Biochemist: What is the target, and where is the binder meant to sit?

Structural biologist: It is an anti-sigma factor antagonist from Actinomycetes, or possibly one domain of it. The site is a largely hydrophobic patch of helices and adjoining loops that also includes charged residues. All structures here are computed, and each effect comes from a prediction model's assessment of the interface, not from measurement.

Biochemist: The target sequence is: MSLSTREAGRSTVIAVRGEVDLDNAGELDEALAAAGRACPGAVVLDLAAVTFLDSTTINVVLRAHGVLGPRLRLAALSPFVERVLGITGVSDVLSVFPGVGEALEADAV

The starting nanobody is: QLQLQESGPGLVKPSETLSLTCTVSGGPVLDLMYLTGWIRQPPGKGLEWIGDINRFEKTKYNPSLENRVTISVDTSKNQFSLKLSSVTAADTAVYYCARFGITRRAEPYVDVRGQGTLVTVSS

Predicted starting complex, target first:
Amino acid sequence: MSLSTREAGRSTVIAVRGEVDLDNAGELDEALAAAGRACPGAVVLDLAAVTFLDSTTINVVLRAHGVLGPRLRLAALSPFVERVLGITGVSDVLSVFPGVGEALEADAV
Amino acid sequence: QLQLQESGPGLVKPSETLSLTCTVSGGPVLDLMYLTGWIRQPPGKGLEWIGDINRFEKTKYNPSLENRVTISVDTSKNQFSLKLSSVTAADTAVYYCARFGITRRAEPYVDVRGQGTLVTVSS
């Protein structure tokens, strides 16, 4: 797993690549928390390059949603992530967008 | 070790409501990476998925049954239930409660199944 973080105006984009599981989900947890404190706008999680995630990772994202609310935006779900979040129903409780551009253009409130 | 046990009447009259309960032991009825629900097997036919309910208590049903089916959960009793209204002889089947898991390829599969209970729709 690798993370990259960039600022986009008042927002932050966190791009995640590879497999995210209990061995590395803590890095994502810290990145989400730091982004939430660092900017007032959206925190966009770019998941296009994520090939696998587990329940530990999903719980990290759900916890971040509990703190950030509509500021947390998931973008560009890979086929695997889309299926898992769809089957579990998690995508119905989170803000999901087709791409990063769409996630950045959405109103925060 | 998670176990599922069906309970309910084995005989239901036509036009009435079939009502079954599944008691879950050895684990919680709702879990993030699992679905719970019902499947059935009519005599001489294959298994038919009836529906399931997710961790957030949202339901999905087989389109052929969806206007007659209700699946609900009671977390305080660690149980979930099936109601199938307006039954006919075509609803005679062995009914199984089940827990569905998700593979590493994001494909659902039957993780745990009850022993099944025969429900006959007959006058």

With each chain numbered sequentially, not by an antibody scheme, what touches what?

Structural biologist: In the binder's CDR1, Leu32 and Met33 rest against target Ser55 and Ile58. In CDR2, Asn54 meets target Thr88, and Phe56 covers target Gly89, Val90 and Val93. In CDR3, Ile102 lies on target Ile87, Arg104 reaches target Glu19 and Phe52, and Ala106 sits against target Phe80 and Arg83.

Biochemist: How does the mutant T36S/R55L/F56Y fare?

Structural biologist: It is predicted to strengthen binding and becomes the best design so far. Tyr56 keeps the phenylalanine's contacts, binder position 55 still only grazes target Thr88, and position 36 in CDR1 makes no lasting contact. Elsewhere, binder Lys58 gains a salt bridge to target Asp92, and binder Pro108 settles on target Ile87. No single mutation can be credited.

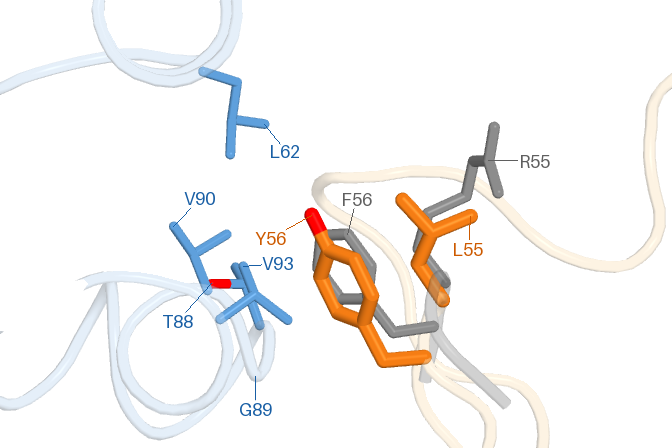
F56Y and R55L near target Thr88, Gly89, Val90 and Val93, with old side chains gray, new ones orange and target residues blue. These views use one predicted model apiece and draw its polar contacts as dashes; the text goes by what most predictions agree on, which may be fewer bonds.

Biochemist: What does L32N/K58P/R104I do to that design?

Structural biologist: Predicted affinity falls sharply, and the binder can no longer be placed reliably. The mutations remove the leucine lying against target Ser55 and Ile58, along with the charges paired with target Asp92 and Glu19. Any of these losses could be responsible.

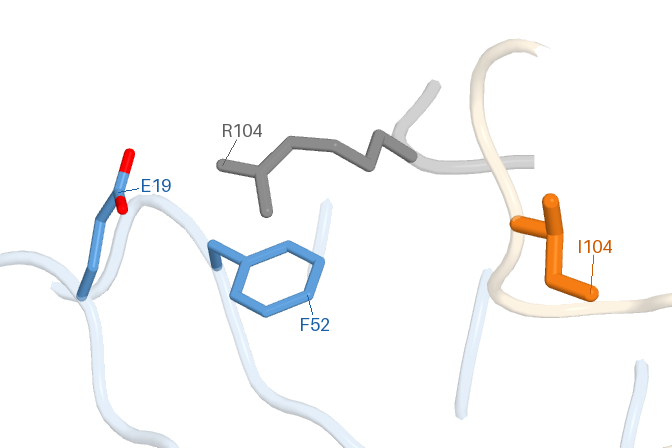
R104I overlaid on the earlier design's pose, beside target Glu19 and Phe52.

Biochemist: And N54T/I102H/R104P?

Structural biologist: The calculation strongly disfavors it and finds no dependable binding mode. In the parent, Asn54 hydrogen-bonds to the backbone of target Thr88, Ile102 lies against target Ile87, and Arg104 pairs with target Glu19. All are replaced together, and proline may also distort CDR3, so the causes cannot be separated.

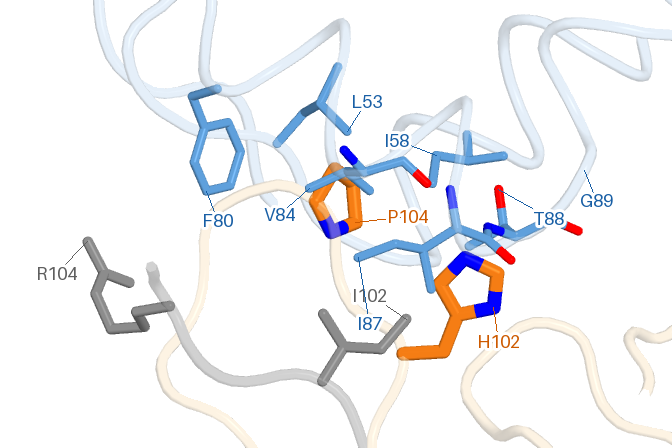
I102H and R104P overlaid on the earlier design's pose, with target Phe80, Val84, Ile87 and Thr88.

Biochemist: What about L55R/R105L?

Structural biologist: Predicted affinity is essentially unchanged, and the mutant is not adopted. Binder position 55 skims target Thr88 with either side chain. In CDR3, Arg105's backbone hydrogen bond to target Arg83 gives way to faint contact between Leu105 and target Phe80 and Arg83. Neither side chain seems central, unless their effects cancel.

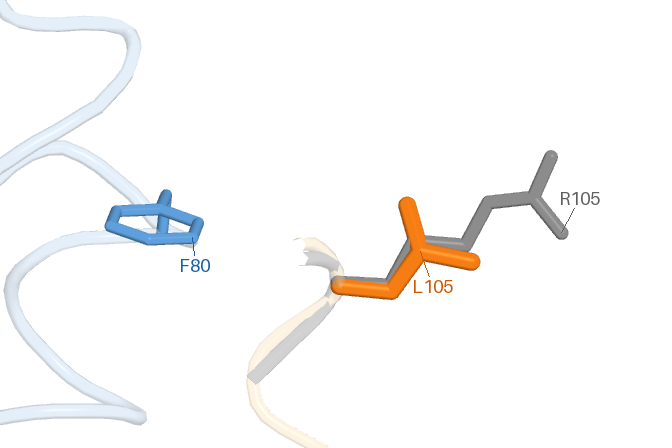
R105L beside target Phe80.

Biochemist: How does L35Y/K60Y/A106Q compare?

Structural biologist: It underperforms badly in silico, leaving the complex uncertain. Beforehand, Leu35 in CDR1 rests on target Ile87, Lys60 in CDR2 brushes target Gly86 and Ile87, and Ala106 fits against target Phe80 and Arg83. Each replacement is bulkier, so crowding is plausible, though I cannot say where.

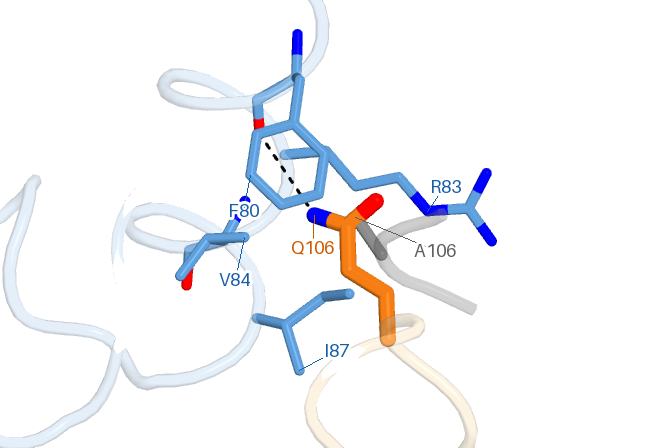
A106Q among target Phe80, Arg83, Val84 and Ile87.

Biochemist: What happens with N54Y alone?

Structural biologist: It is predicted to weaken binding greatly, and no convincing arrangement emerges. Asn54's compact amide sits against target Thr88 and hydrogen-bonds to its backbone. A tyrosine ring probably cannot fit that space or reproduce that geometry.

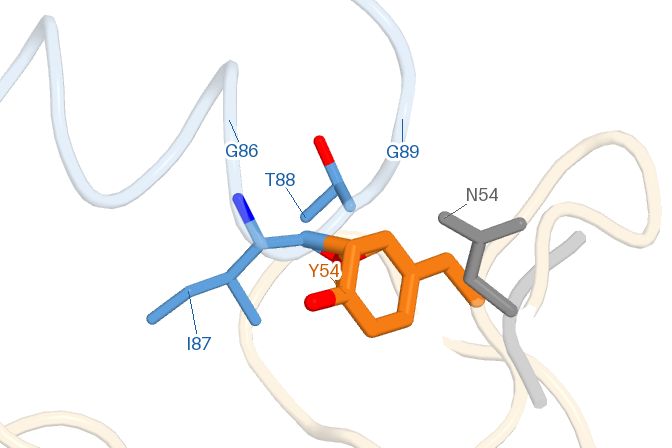
N54Y beside target Gly86, Ile87, Thr88 and Gly89.

Biochemist: And T103D, in CDR3?

Structural biologist: That is favored by the calculation and carried forward. Thr103 has no stable contact, and Asp103 only grazes target Phe80, but its neighbors change. Binder Glu107 gains a salt bridge to target Arg83, and the backbone hydrogen bond to that arginine passes from binder Arg105 to Ala106. The benefit may therefore be indirect, through the loop's shape or charge.

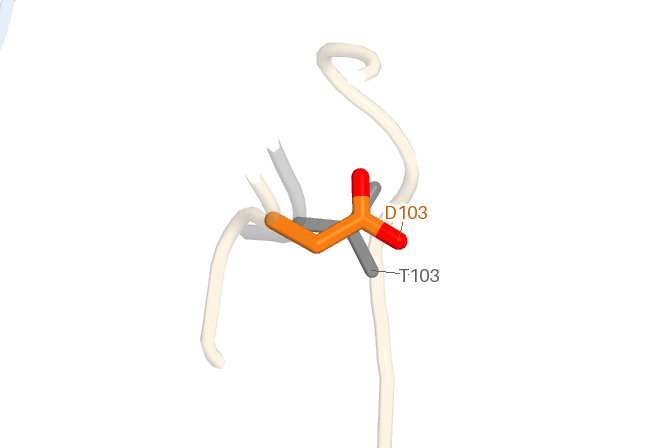
T103D, with no target residue near enough to be drawn.

Biochemist: With Asp103 in place, what does L55Y/Y56F/E57R do?

Structural biologist: This CDR2 mutant is predicted to diminish binding. Tyr55 loses the light touch on target Thr88, Phe56 keeps the tyrosine's partners, and binder position 57 stays unengaged. Further off, binder Leu32 shifts from target Ser55 to Leu62, and the backbone bond to target Arg83 reverts from Ala106 to Arg105. That suggests altered seating, without identifying which mutation causes it.

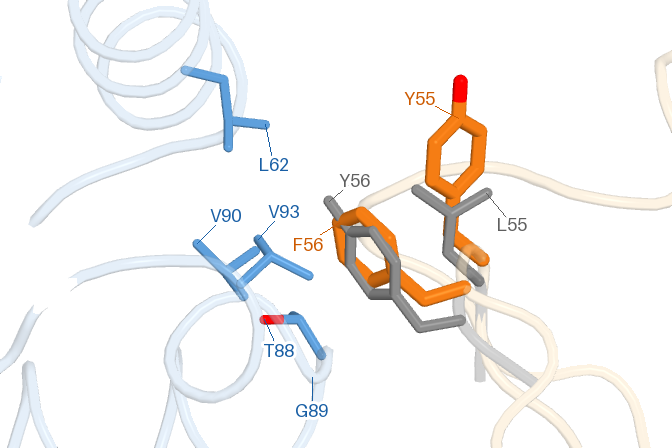
Y56F and L55Y near target Leu62, Thr88, Gly89, Val90 and Val93.

Biochemist: What is the result for D31E/P108I?

Structural biologist: Predicted affinity rises, making this the best design so far. Position 31 in CDR1 has no persistent contact either way. Ile108 in CDR3 lies on target Ile87 as the proline does, and binder Leu32 now also reaches target Thr88. Isoleucine may offer a better hydrophobic fit, but the two mutations are not assessed separately.

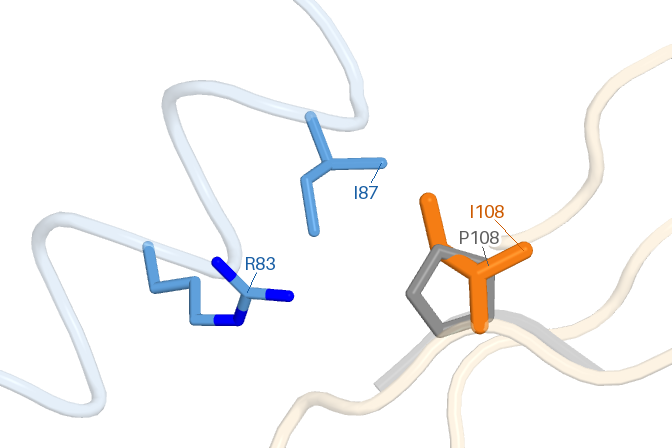
P108I beside target Arg83 and Ile87.

Biochemist: How does that design respond to L32D?

Structural biologist: The mutant is heavily disfavored by the calculation, with no trustworthy placement. Leu32 nestles against target Ser55, Ile58 and Thr88. Aspartate would remove hydrophobic surface and bring a charge that none of those residues can balance, which is probably costly.

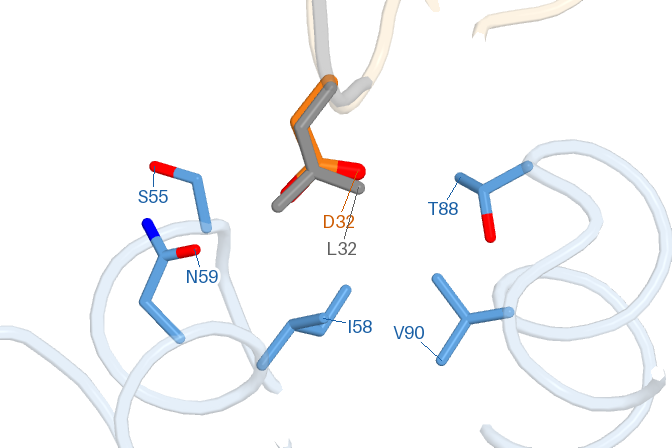
L32D overlaid on the earlier design's pose, among target Ser55, Ile58, Asn59, Thr88 and Val90.

Biochemist: And to Y56T?

Structural biologist: It underperforms in silico. Tyr56 spans target Gly89, Val90 and Val93, whereas threonine reaches only the glycine. Since phenylalanine also covers the valines, the ring's reach seems to matter more for these contacts than the hydroxyl.

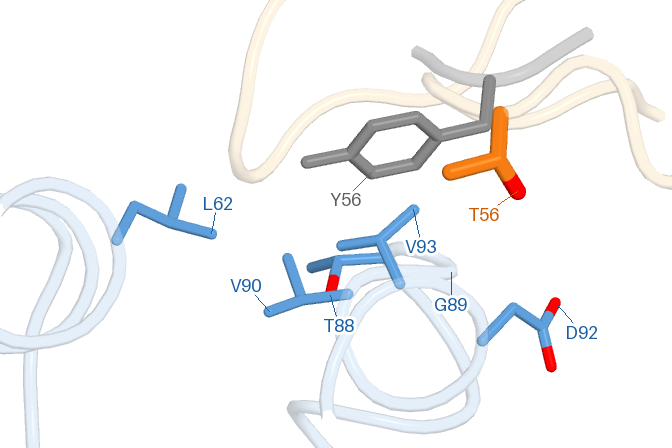
Y56T near target Gly89, Val90, Asp92 and Val93.

Biochemist: What does I108S do?

Structural biologist: Predicted affinity falls. Serine scarcely reaches target Ile87, and neighboring binder Glu107 loses its salt bridge to target Arg83. Proline and isoleucine both make proper contact there, so nonpolar bulk probably helps hold this stretch of CDR3 against the target.

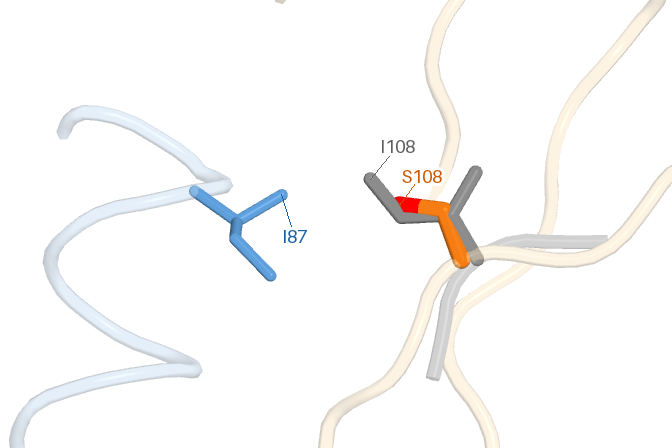
I108S beside target Ile87.

Biochemist: How about N54G?

Structural biologist: It is predicted to weaken binding. Glycine gives up the contact with target Thr88. Binder Lys58 picks up a hydrogen bond to the backbone of target Gly86, contact with Gly89 and a salt bridge to Asp92, apparently without making up the loss. Together with the tyrosine result, this suggests that position 54 needs a side chain, but a compact one.

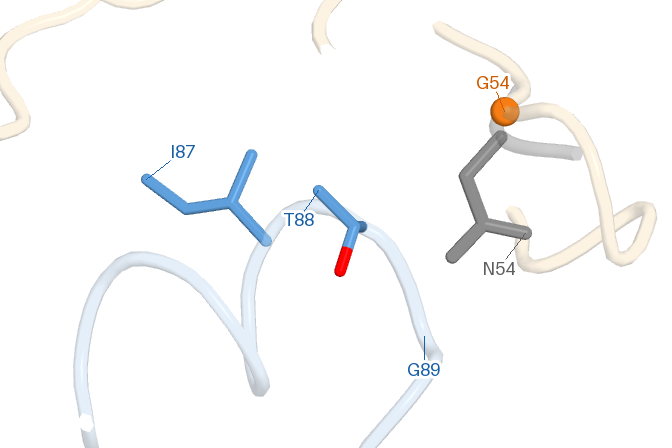
N54G beside target Ile87, Thr88 and Gly89.

Biochemist: What comes of R104S?

Structural biologist: The calculation disfavors it. Arginine forms a salt bridge with target Glu19 while lying against target Phe52. Serine is short and neutral, so it loses the bridge and only brushes target Phe52 and Phe80.

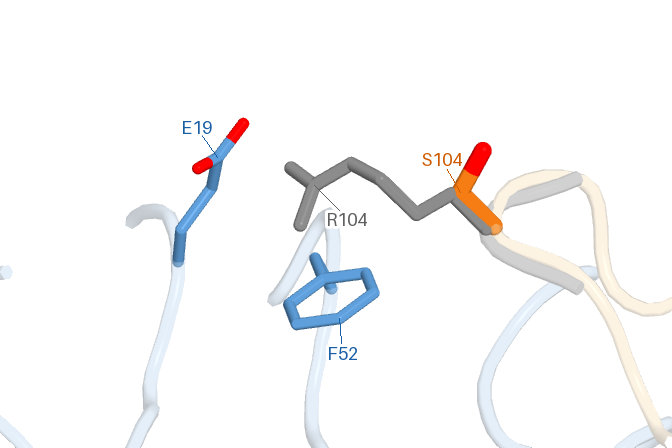
R104S with target Glu19 and Phe52.

Biochemist: And R104M at the same position?

Structural biologist: Predicted affinity falls steeply. Methionine keeps the contact with target Phe52 but cannot pair with Glu19, so hydrophobic contact alone appears insufficient. The contacts do not explain why it fares worse than serine.

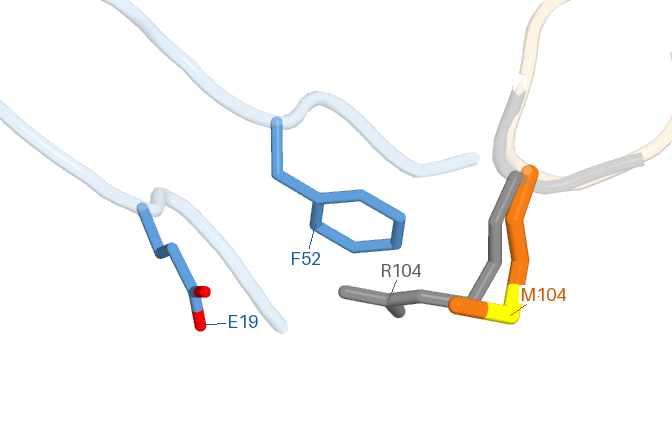
R104M with target Glu19 and Phe52.

Biochemist: Where does L35F/E107N stand?

Structural biologist: It is predicted to diminish binding substantially. Phe35 still meets target Ile87, but Asn107 trades the salt bridge with target Arg83 for a glancing touch. Binder Leu32 and Asn54 also lose target Thr88. The missing charge, displacement by the larger ring, or both could account for it.

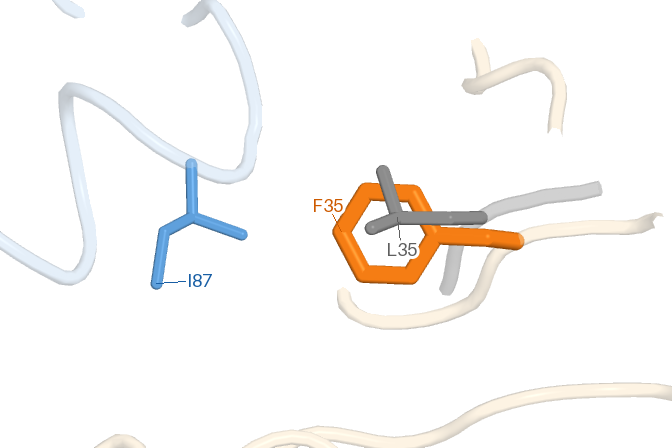
L35F beside target Ile87.

Biochemist: What about L32W?

Structural biologist: It underperforms by a wide margin in silico, and its position on the target is unresolved. Tryptophan is hydrophobic, but probably too large for leucine's place among target Ser55, Ile58 and Thr88. Taken with aspartate, it suggests that both size and nonpolar character matter here.

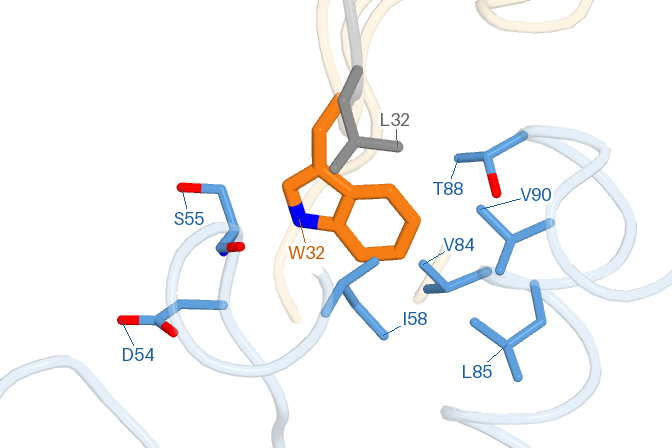
L32W among target Ser55, Ile58, Val84, Thr88 and Val90.

Biochemist: Which design is best overall?

Structural biologist: The one carrying D31E/T36S/R55L/F56Y/T103D/P108I. It far outperforms the starting nanobody in silico, and its interface is predicted with confidence.

Its sequence is: QLQLQESGPGLVKPSETLSLTCTVSGGPVLELMYLSGWIRQPPGKGLEWIGDINLYEKTKYNPSLENRVTISVDTSKNQFSLKLSSVTAADTAVYYCARFGIDRRAEIYVDVRGQGTLVTVSS

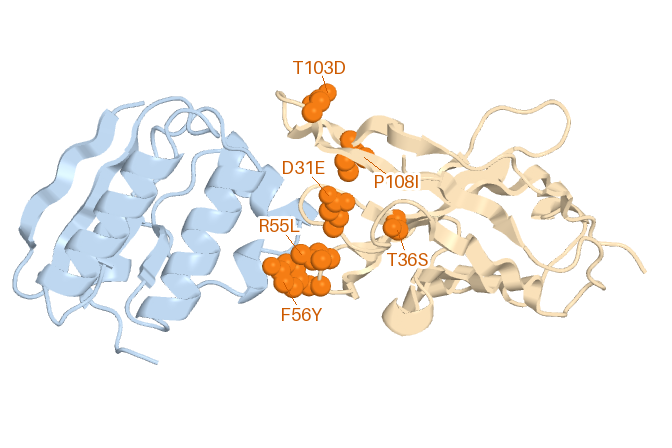
The whole final complex, with the target pale blue, the binder pale orange and side chains that differ from the start as orange spheres.

Biochemist: So what does this target want from a binder?

Structural biologist: The predictions favor closely fitted hydrophobic contacts supported by salt bridges. Binder Leu35, Ile102 and Ile108 gather aliphatic side chains around target Ile87, while Met33 meets target Ser55 and Val84. Binder position 32 suits a medium-sized nonpolar residue such as leucine, position 54 a compact asparagine against target Thr88, and position 56 an aromatic ring over target Gly89, Val90 and Val93.

For charge, they favor binder Arg104 paired with target Glu19 and binder Glu107 with target Arg83. Asp103 seems to support that CDR3 arrangement, and small Ala106 fits against target Phe80 and Arg83. The preferences at binder positions 35, 102, 106 and 107 are less certain, because those residues change only in combinations.

The predictions argue against charge or great bulk at binder position 32, a large ring or no side chain at 54, small polar residues at 56 or 108, and loss of the positive charge at 104.